# Mutations in an antibody Fv modelled against an S4 domain protein

The target was an RNA-binding S4 domain-containing protein from Actinomycetaceae, possibly represented here by a single domain. The site lay across helices and their neighbouring loops.

Target sequence: MDLPEIEVSLPIKLGQFVKLASLAESGAQARELIQDGCIKVNGEEETRRGYQLSAGDVVELDVPGTRLAVRVAAL

Starting antibody Fv: VH: QVQLQESGGDLVKPGGSLRLSCAASGFDIRFQDMNWVRQAPGKGLEWLSSIEGHTGDTNYADSVKGRFTISRDNAKNSLYLQMNSLRAEDTAVYYCARDDPDSNSIFTLEYWGQGTLVTVSS VL: QSALTQPPSASGSPGQSVTISCTGTSSNIGGGNSVSWYQQHPGKAPKLMIYEVSKRPSGVPDRFSGSKSGNTASLTVSGLQAEDEADYFCSSEADNDALVFGGGTKLTVL

In silico complex, binder last:
């Protein structure tokens, strides 16, 4: 079973991707999730909204009751 | 080199309309968060509107919501502000500004144009 | 009308330090909100001096520093020079995805 992939134009920042992938509903929610350490990139906590993602990166939302993961794919 | 150049500022009467343009160079406007900010003569800065690069989502200040529309033309690498139902209090210098792509936050307005003057007067 | 409150003026002599305050609420300063500071000389576009509360863009001297405590952000300008005489505006990323500015502070170098 492969992770869901989301095709995006690169470069894209983590905060933009989290919103685009529906891991957050707003820019402010994306900020809050990222700053609170609820987002991982390739298994590592990432707290920078401006972190630039690459094709193949795995972005995870990990909060109580919810674990979601998606893979970044290049258009 | 990032450059922004506003144009289209003019003298208009109350109730009139005007479209401002911002020509961008040195980057692709599709992937950057862009903003309009104004400054009335002798007054402070007022954020008006933004458009998010990848999503195209728009936001507006309450003072202009319903009257102003932000848009872009990706083929011309240009940002626009359509201003309708203009009032005397809309008299200001209008700036376009781009977020800093290296910042870990949004609304870090590192790149500004020189501004274009809009005067709304009878 | 500004959502953030700044003193309308501040002053200092050359070589001294001046701190300019920017007070808001828990929804625009007091949370994890990003705060920026802009310098504006007469007739010029604003110039970003501080972002993300305390970071300086390349080319901004380290005598400009920023901080935040509770609902108040501060800009400190040390070693005042004549060219520091300008208007200074704070701004924040508010929790409603809007950018808000302070009313501005006119800094005079005596």
């Amino acid at each position: 079973m492969d992770l869901p992939e989301i095709e995006v134009s690169l470069p894209i920042k983590l905060g933009q991707f989290v919103k685009l992938a529906s891991l957050a509903e707003s820019g402010a929610q994306a900020r809050e999730l990222i700053q609170d350490g609820c987002i991982k990139v390739n298994g590592e906590e990432e707290t920078r909204r401006g972190y630039q993602l690459s094709a193949g990166d795995v972005v995870e939302l990990d909060v109580p009751g919810t674990r979601l993961a998606v893979r970044v794919a290049a258009l | 080199q990032v450059q922004l150049q506003e144009s289209g500022g003019d003298l208009v009467k109350p109730g009139g309309s005007l479209r401002l343009s911002c020509a961008a160079s040195g980057f692709d406007i599709r992937f950057q968060d862009m903003n309009w900010v104004r400054q009335a003569p002798g007054k402070g800065l007022e954020w008006l509107s933004s458009i998010e690069g990848h999503t195209g989502d728009t936001n507006y200040a309450d003072s202009v919501k319903g009257r102003f529309t932000i848009s872009r033309d990706n083929a011309k690498n240009s940002l626009y502000l359509q201003m309708n139902s203009l009032r005397a209090e809309d008299t200001a210098v209008y700036y376009c500004a781009r977020d800093d792509p290296d910042s870990n936050s949004i609304f870090t307005l590192e790149y500004w144009g020189q501004g274009t003057l809009v005067t709304v007067s009878s | 009308q500004s959502a953030l409150t700044q003193p309308p003026s501040a002053s200092g002599s050359p070589g001294q330090s001046v701190t300019i305050s920017c007070t808001g609420t828990s929804s625009n300063i007091g949370g994890g909100n990003s705060v920026s500071w802009y310098q504006q000389h007469p007739g010029k576009a604003p110039k970003l001096m501080i972002y993300e509360v305390s970071k300086r863009p390349s080319g901004v001297p380290d005598r400009f520093s920023g901080s935040k405590s509770g609902n108040t952000a501060s800009l400190t300008v040390s070693g005042l020079q004549a060219e520091d005489e300008a208007d200074y505006f704070c701004s924040s990323e508010a929790d409603n995805d809007a950018l808000v500015f302070g009313g501005g502070t006119k800094l005079t170098v005596l």

All structures and binding outcomes were computed, and none was tested experimentally. Residues are numbered sequentially along each chain, without an antibody numbering scheme. Each candidate was built on and compared with the current lead, initially the starting design, which had no reliable pose on the target.

## 1. Heavy histidine 54 to isoleucine

Carrying heavy histidine 54 to isoleucine, the candidate was predicted to bind more weakly than the starting design. This CDR-H2 mutation exchanged a polar ring for a branched hydrocarbon. Neither version docked reliably, so contacts could not explain the decline, and histidine was retained.

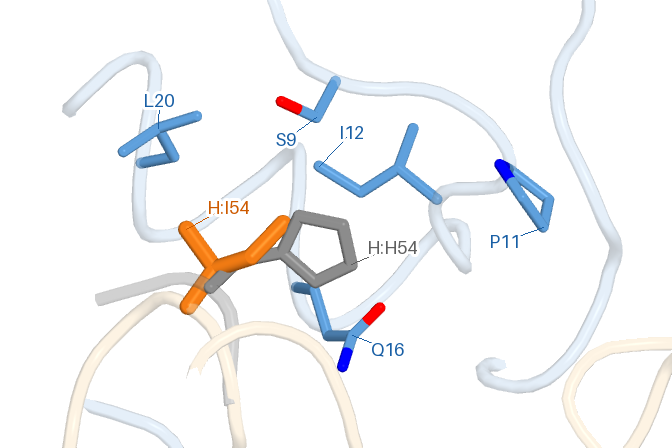
Heavy histidine 54 to isoleucine is shown with target Ser9, Ile12, Gln16 and Leu20, with the old side chain gray, the new one orange and target residues blue. Dashes in these pictures mark polar contacts in a single prediction; the text follows the consensus of the predictions, so the two can differ.

## 2. Heavy phenylalanine 31 to glutamine and light glutamate 93 to arginine

Should heavy phenylalanine 31 to glutamine and light glutamate 93 to arginine be made, recognition was expected to deteriorate. The pair removed an aromatic ring from CDR-H1 and reversed a charge in CDR-L3. The pose remained uncertain, leaving the cause unclear, and both mutations were dropped.

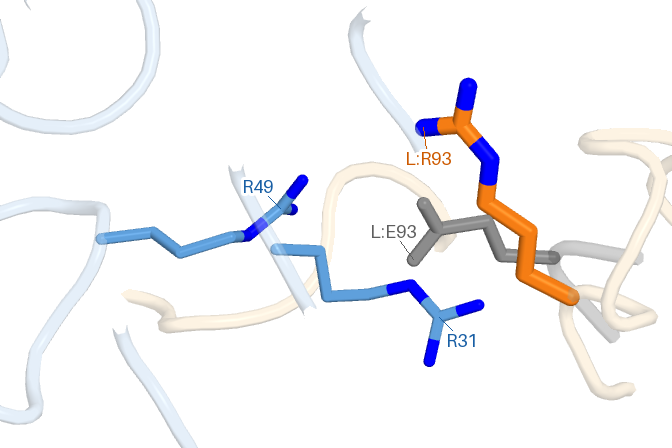
Light glutamate 93 to arginine is shown with target Arg31 and Arg49.

## 3. Light aspartate 97 to arginine

Introducing light aspartate 97 to arginine left predicted affinity about the same. Without a dependable pose before or after, this CDR-L3 charge reversal revealed little about the position. The current lead was unchanged.

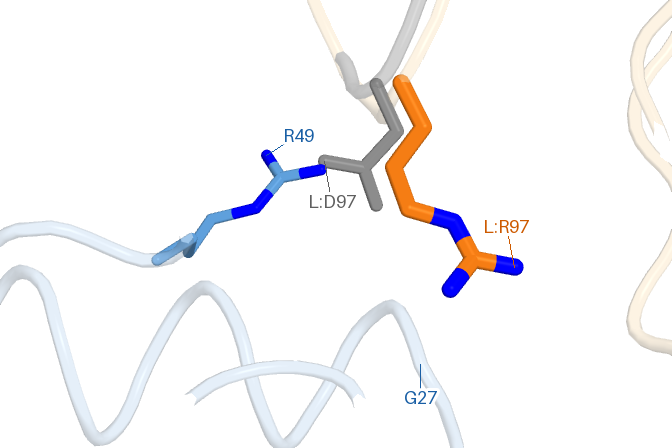
Light aspartate 97 to arginine is shown with target Gly27 and Arg49, the old binder laid onto the new pose.

## 4. Heavy glutamate 52 to tryptophan and histidine 54 to valine

With heavy glutamate 52 to tryptophan and histidine 54 to valine introduced, predicted affinity fell. Both made CDR-H2 more hydrophobic, but no settled interface emerged to explain the result. Neither was kept.

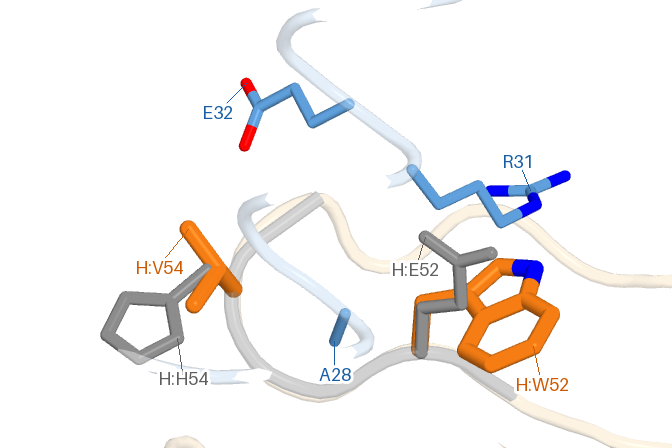
Heavy glutamate 52 to tryptophan and histidine 54 to valine are shown with target Ala28, Arg31 and Glu32, the old binder laid onto the new pose.

## 5. Heavy asparagine 104 to aspartate

Predicted binding after heavy asparagine 104 to aspartate improved. A credible pose appeared, in which this CDR-H3 residue lay against target Gly50 and hydrogen-bonded to its backbone. The added negative charge may have suited a loop that also carried target Arg48 and Arg49. This candidate became the current lead.

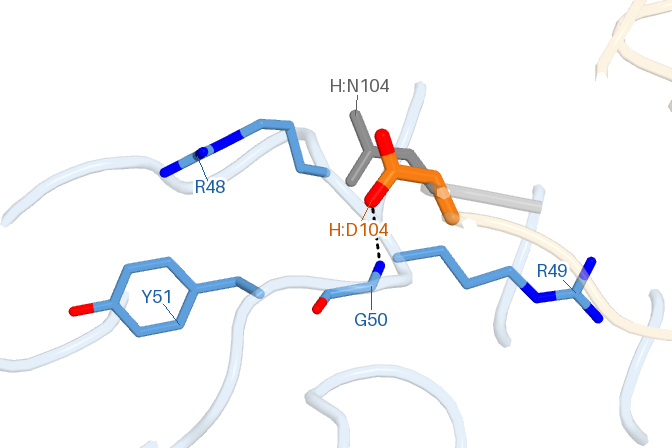
Heavy asparagine 104 to aspartate is shown with target Arg48, Arg49, Gly50 and Tyr51.

## 6. Heavy histidine 54 to threonine and light aspartate 97 to phenylalanine

Carrying heavy histidine 54 to threonine and light aspartate 97 to phenylalanine, the candidate was predicted to bind far more weakly than the current lead. Heavy His54 had hydrogen-bonded to the backbone of target Ser9 and rested against Ile12 and Leu20. Light Asp97 had bonded to the backbone of target Gly27 and Ala28. The candidate no longer docked reliably, perhaps because both anchors were altered at once, and was discarded.

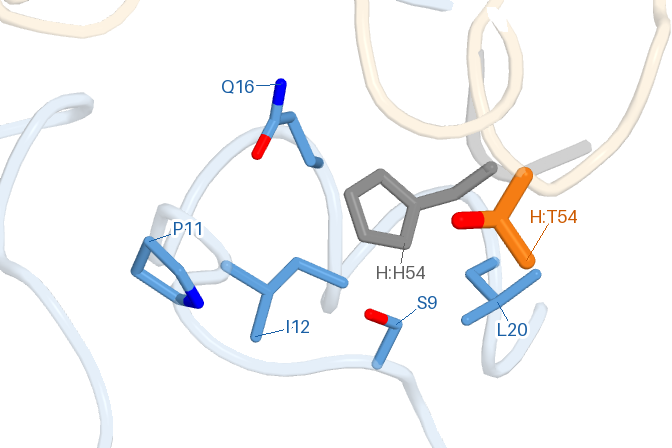
Heavy histidine 54 to threonine is shown with target Ser9, Ile12 and Leu20, the variant laid onto the earlier pose.

## 7. Heavy aspartate 102 to histidine and light glycine 32 to tyrosine

Should heavy aspartate 102 to histidine and light glycine 32 to tyrosine be made, recognition was expected to improve greatly. In CDR-H3, heavy Asp102 had only grazed target Lys13, whereas the histidine hydrogen-bonded through its backbone to target Gln52. In CDR-L1, tyrosine packed against target Gln35, replacing a bond from the glycine backbone.

The pose shifted, bringing heavy Asp33, Glu52 and His54 into contact with target Gln16, although light Glu93 lost its salt bridge to target Arg31. The gain may have reflected this broader rearrangement and could not be assigned to either mutation. Both were carried forward.

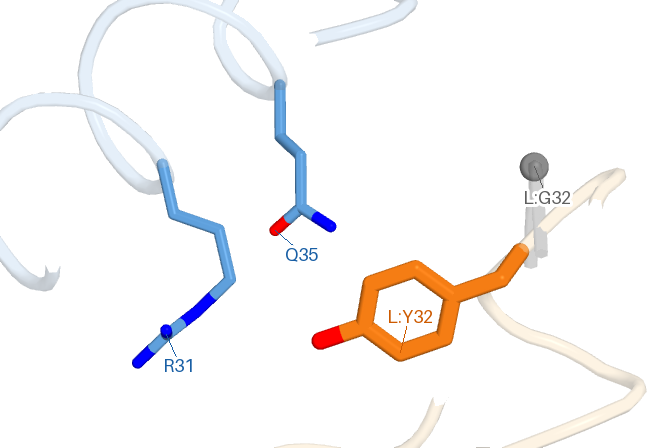
Light glycine 32 to tyrosine is shown with target Arg31 and Gln35, the old binder laid onto the new pose.

## 8. Heavy glutamate 52 to aspartate and aspartate 104 to asparagine

Introducing heavy glutamate 52 to aspartate and aspartate 104 to asparagine kept predicted affinity roughly level. The shorter heavy Asp52 lost the salt bridge to target Lys19 but gained a hydrogen bond to Gln16. Heavy Asn104 gave up a salt bridge to target Arg48 while still packing against Tyr51 and bonding to the Gln52 backbone. Charge at heavy position 104 thus appeared dispensable in this pose. The current lead stood.

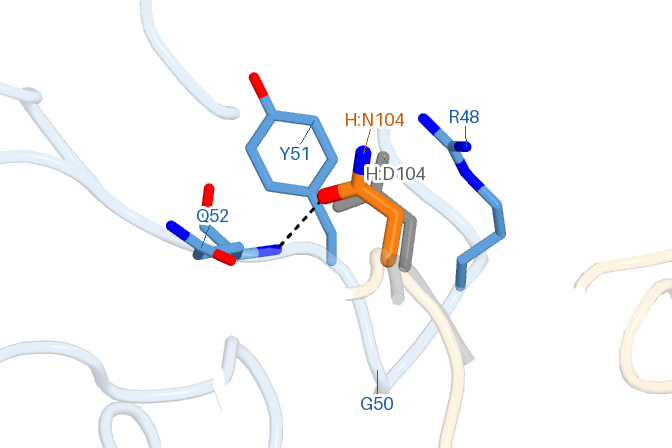
Heavy aspartate 104 to asparagine is shown with target Arg48, Tyr51 and Gln52.

## 9. Heavy serine 105 to glycine

With heavy serine 105 to glycine introduced, predicted affinity fell sharply. The residue kept its backbone hydrogen bond to target Lys13, but heavy Asp100 and Ser103 lost theirs, and heavy His54 lost its bond to target Gln16. Glycine may have loosened CDR-H3, disturbing the backbone arrangement around the lysine. Serine was retained.

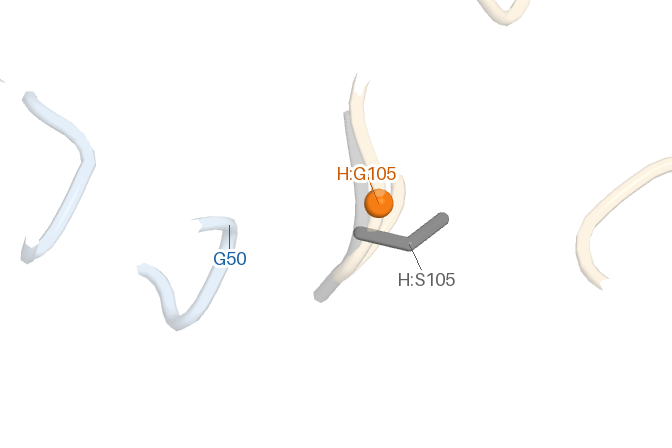
Heavy serine 105 to glycine is shown with target Gly50.

## 10. Heavy glutamate 52 to aspartate

Predicted binding after heavy glutamate 52 to aspartate alone deteriorated. Aspartate again bonded to target Gln16 but missed Lys19, suggesting that the salt bridge needed glutamate's extra length. Heavy Thr55 also lost its packing against target Gln16. Heavy Asn104 may have offset this cost in candidate 8. The mutation was dropped.

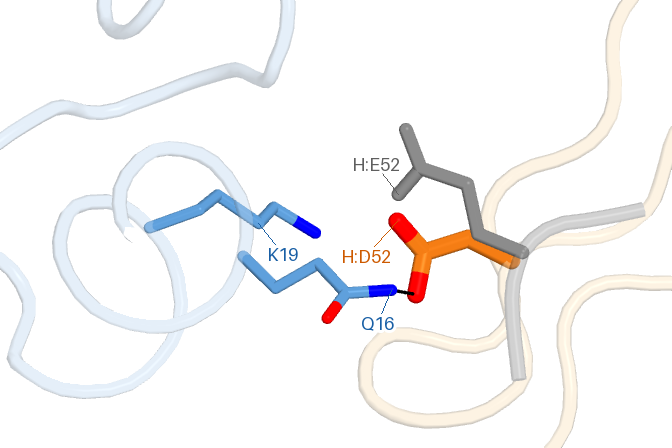
Heavy glutamate 52 to aspartate is shown with target Gln16 and Lys19.

## 11. Heavy phenylalanine 31 to tyrosine

Carrying heavy phenylalanine 31 to tyrosine, the candidate was predicted to bind more strongly than the current lead. Both rings lay against target Ser9. Meanwhile, heavy His54 lost a bond to the backbone of target Pro11, and heavy Asp104 its salt bridge to target Arg48. The contacts did not explain the gain, though a hydroxyl might suit a partly exposed position. This candidate became the current lead.

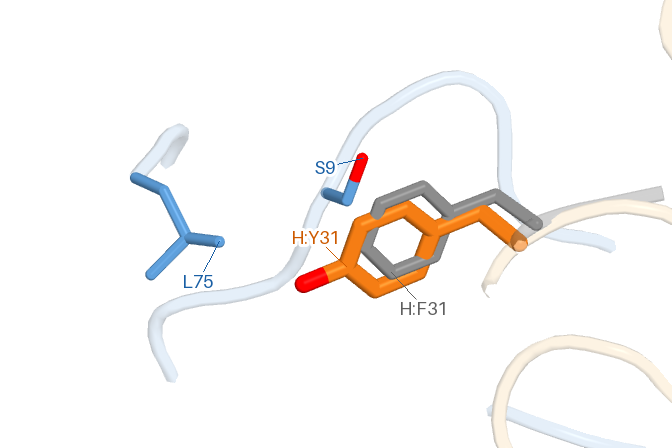
Heavy phenylalanine 31 to tyrosine is shown with target Ser9 and Leu75.

## 12. Heavy histidine 102 to tyrosine and light aspartate 95 to tyrosine

Should heavy histidine 102 to tyrosine and light aspartate 95 to tyrosine be made, recognition was expected to deteriorate severely. Heavy Tyr102 still packed against target Pro11 but lacked histidine's hydrogen bond to Gln52. Light position 95, in CDR-L3, only brushed the target with either residue. The lost bond was a plausible cause, though removing an acid near target Arg31 may also have mattered. Neither mutation was kept.

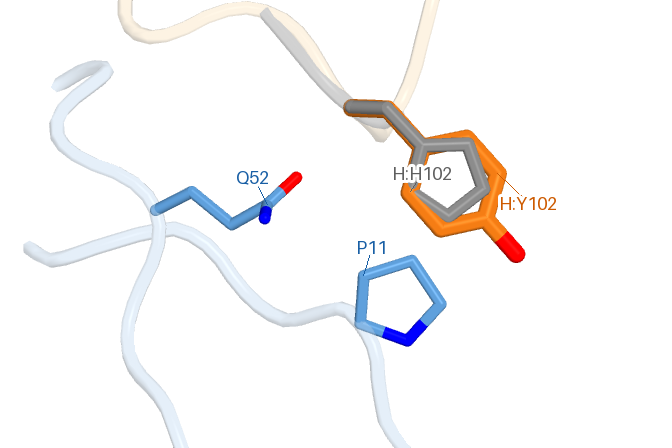
Heavy histidine 102 to tyrosine is shown with target Pro11 and Gln52.

## 13. Heavy glutamate 52 to threonine and threonine 55 to phenylalanine

Introducing heavy glutamate 52 to threonine and threonine 55 to phenylalanine greatly lowered predicted affinity. Heavy Glu52 had paired with target Lys19, and heavy Thr55 had nestled against target Gln16, Lys19 and Leu20. The candidate docked differently, with the threonine at target Arg31 and Glu32 and the phenylalanine at Glu32 and Asp36. Lost charge and added bulk together probably displaced CDR-H2, and the pair was discarded.

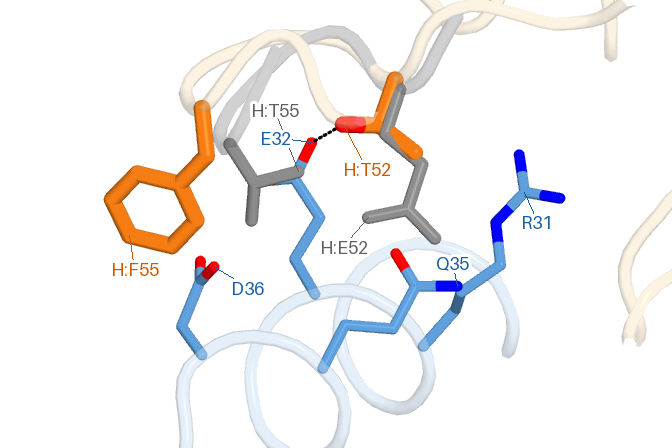
Heavy glutamate 52 to threonine and threonine 55 to phenylalanine are shown with target Arg31, Glu32 and Asp36, the old binder laid onto the new pose.

## 14. Heavy aspartate 33 to tyrosine and aspartate 104 to glutamine

With heavy aspartate 33 to tyrosine and aspartate 104 to glutamine introduced, predicted affinity fell steeply. Heavy Asp33, in CDR-H1, had hydrogen-bonded to target Gln16, and heavy Asp104 to the backbone of target Gln52. No reliable pose survived. Either larger side chain might have crowded these short polar contacts, and both aspartates were retained.

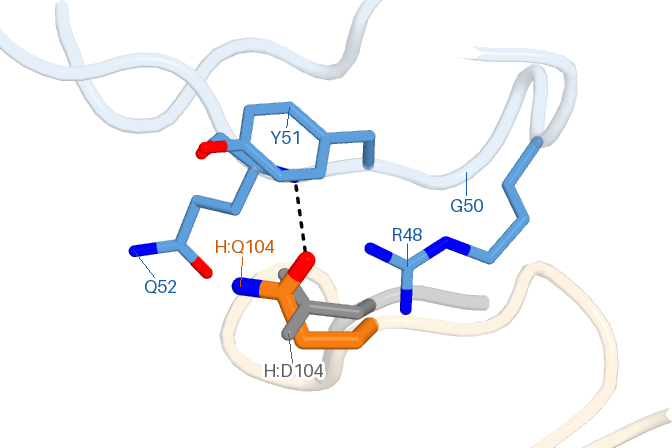
Heavy aspartate 104 to glutamine is shown with target Tyr51 and Gln52.

## 15. Heavy aspartate 57 to leucine

Predicted binding after heavy aspartate 57 to leucine deteriorated greatly. The aspartate had formed a salt bridge with target Lys19, whereas leucine found no lasting partner. Heavy Glu52 and His54 also lost contacts with target Gln16, suggesting that the charge pair held CDR-H2 against the helix. The current lead was unchanged.

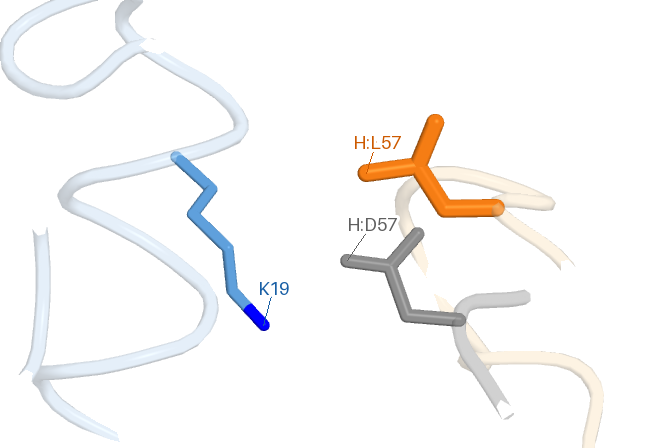
Heavy aspartate 57 to leucine is shown with target Lys19.

## 16. Heavy glycine 53 to alanine and histidine 54 to alanine

Carrying heavy glycine 53 to alanine and histidine 54 to alanine, the candidate was predicted to bind much more weakly than the current lead. Heavy position 53 stayed marginal to the interface. Heavy Ala54 still touched target Ile12 and Gln16 but lost histidine's hydrogen bonds to Gln16 and the Ser9 backbone. The salt bridge from heavy Glu52 to target Lys19 also broke, and new CDR-H3 contacts evidently did not compensate. Removing the ring or restricting the glycine's backbone could each have contributed. Both mutations were dropped.

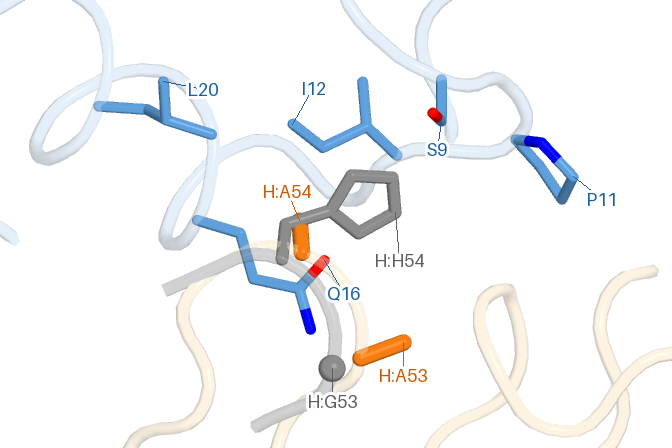
Heavy glycine 53 to alanine and histidine 54 to alanine are shown with target Ser9, Ile12 and Gln16.

## 17. Heavy aspartate 104 to methionine

Should heavy aspartate 104 to methionine be made, recognition was expected to deteriorate sharply. Methionine packed against target Tyr51 and Gln52 without bonding to the Gln52 backbone, and CDR-H2 lost contacts with target Gln16. Since asparagine had preserved that bond in candidate 8, a short hydrogen-bonding side chain seemed to matter more than charge. Aspartate was retained.

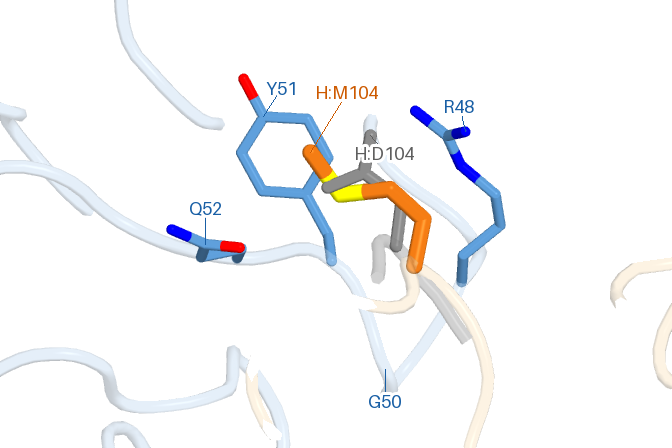
Heavy aspartate 104 to methionine is shown with target Tyr51 and Gln52.

## 18. Heavy isoleucine 106 to valine and light asparagine 96 to aspartate

Introducing heavy isoleucine 106 to valine and light asparagine 96 to aspartate raised predicted affinity. In CDR-H3, valine settled against target Arg49, which isoleucine had only skimmed. In CDR-L3, aspartate turned a glancing contact with target Arg31 into a salt bridge. Heavy Glu52 also gained a salt bridge to target Arg49, and heavy Ser103 a hydrogen bond to target Lys13. Closer fit and charge pairing may both have helped, and the two mutations were kept.

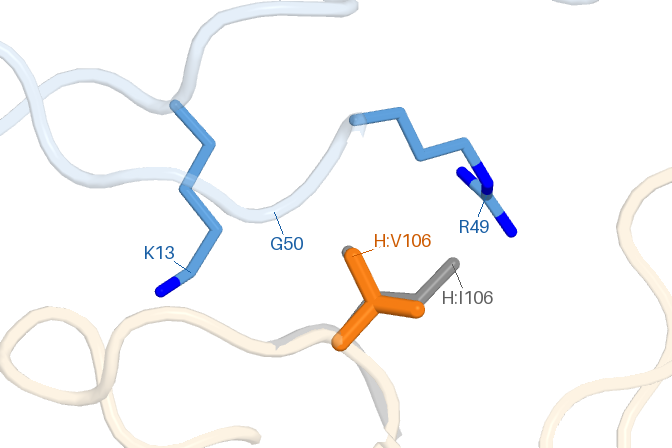
Heavy isoleucine 106 to valine is shown with target Lys13, Arg49 and Gly50.

## The final design and the target's preferences

Candidate 18 was the best design overall, with a confidently modelled interface and far stronger predicted binding than the start. It had acquired heavy Tyr31, His102, Asp104 and Val106, and light Tyr32 and Asp96.

Final sequence: VH: QVQLQESGGDLVKPGGSLRLSCAASGFDIRYQDMNWVRQAPGKGLEWLSSIEGHTGDTNYADSVKGRFTISRDNAKNSLYLQMNSLRAEDTAVYYCARDDPHSDSVFTLEYWGQGTLVTVSS VL: QSALTQPPSASGSPGQSVTISCTGTSSNIGGYNSVSWYQQHPGKAPKLMIYEVSKRPSGVPDRFSGSKSGNTASLTVSGLQAEDEADYFCSSEADDDALVFGGGTKLTVL

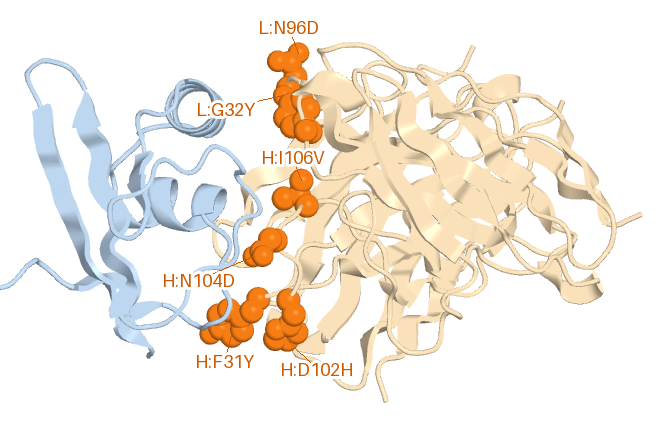
The final complex is shown with the target pale blue, the binder pale orange and side chains differing from the start as orange spheres.

The predictions favored acidic side chains facing the target's basic residues. Heavy Asp57 and the longer Glu52 held target Lys19. Light Asp96 and Asp97 paired with target Arg31, while light Glu93, light Asp97 and heavy Glu52 paired with Arg49.

They also favored well-fitted polar groups: heavy Asp33, His54 and Thr55 around target Gln16, and heavy His102 and a short hydrogen-bonding residue at heavy position 104 beside target Gln52. The CDR-H3 backbone engaged target Lys13, apparently supported by heavy Ser105. Tyrosines suited heavy position 31 against target Ser9 and light position 32 against target Gln35, although the latter was never tested alone.

The modelled changes to avoid were shortening heavy Glu52, placing glycine at heavy position 105, and replacing heavy His54, Asp57 or Asp104 with hydrophobic residues.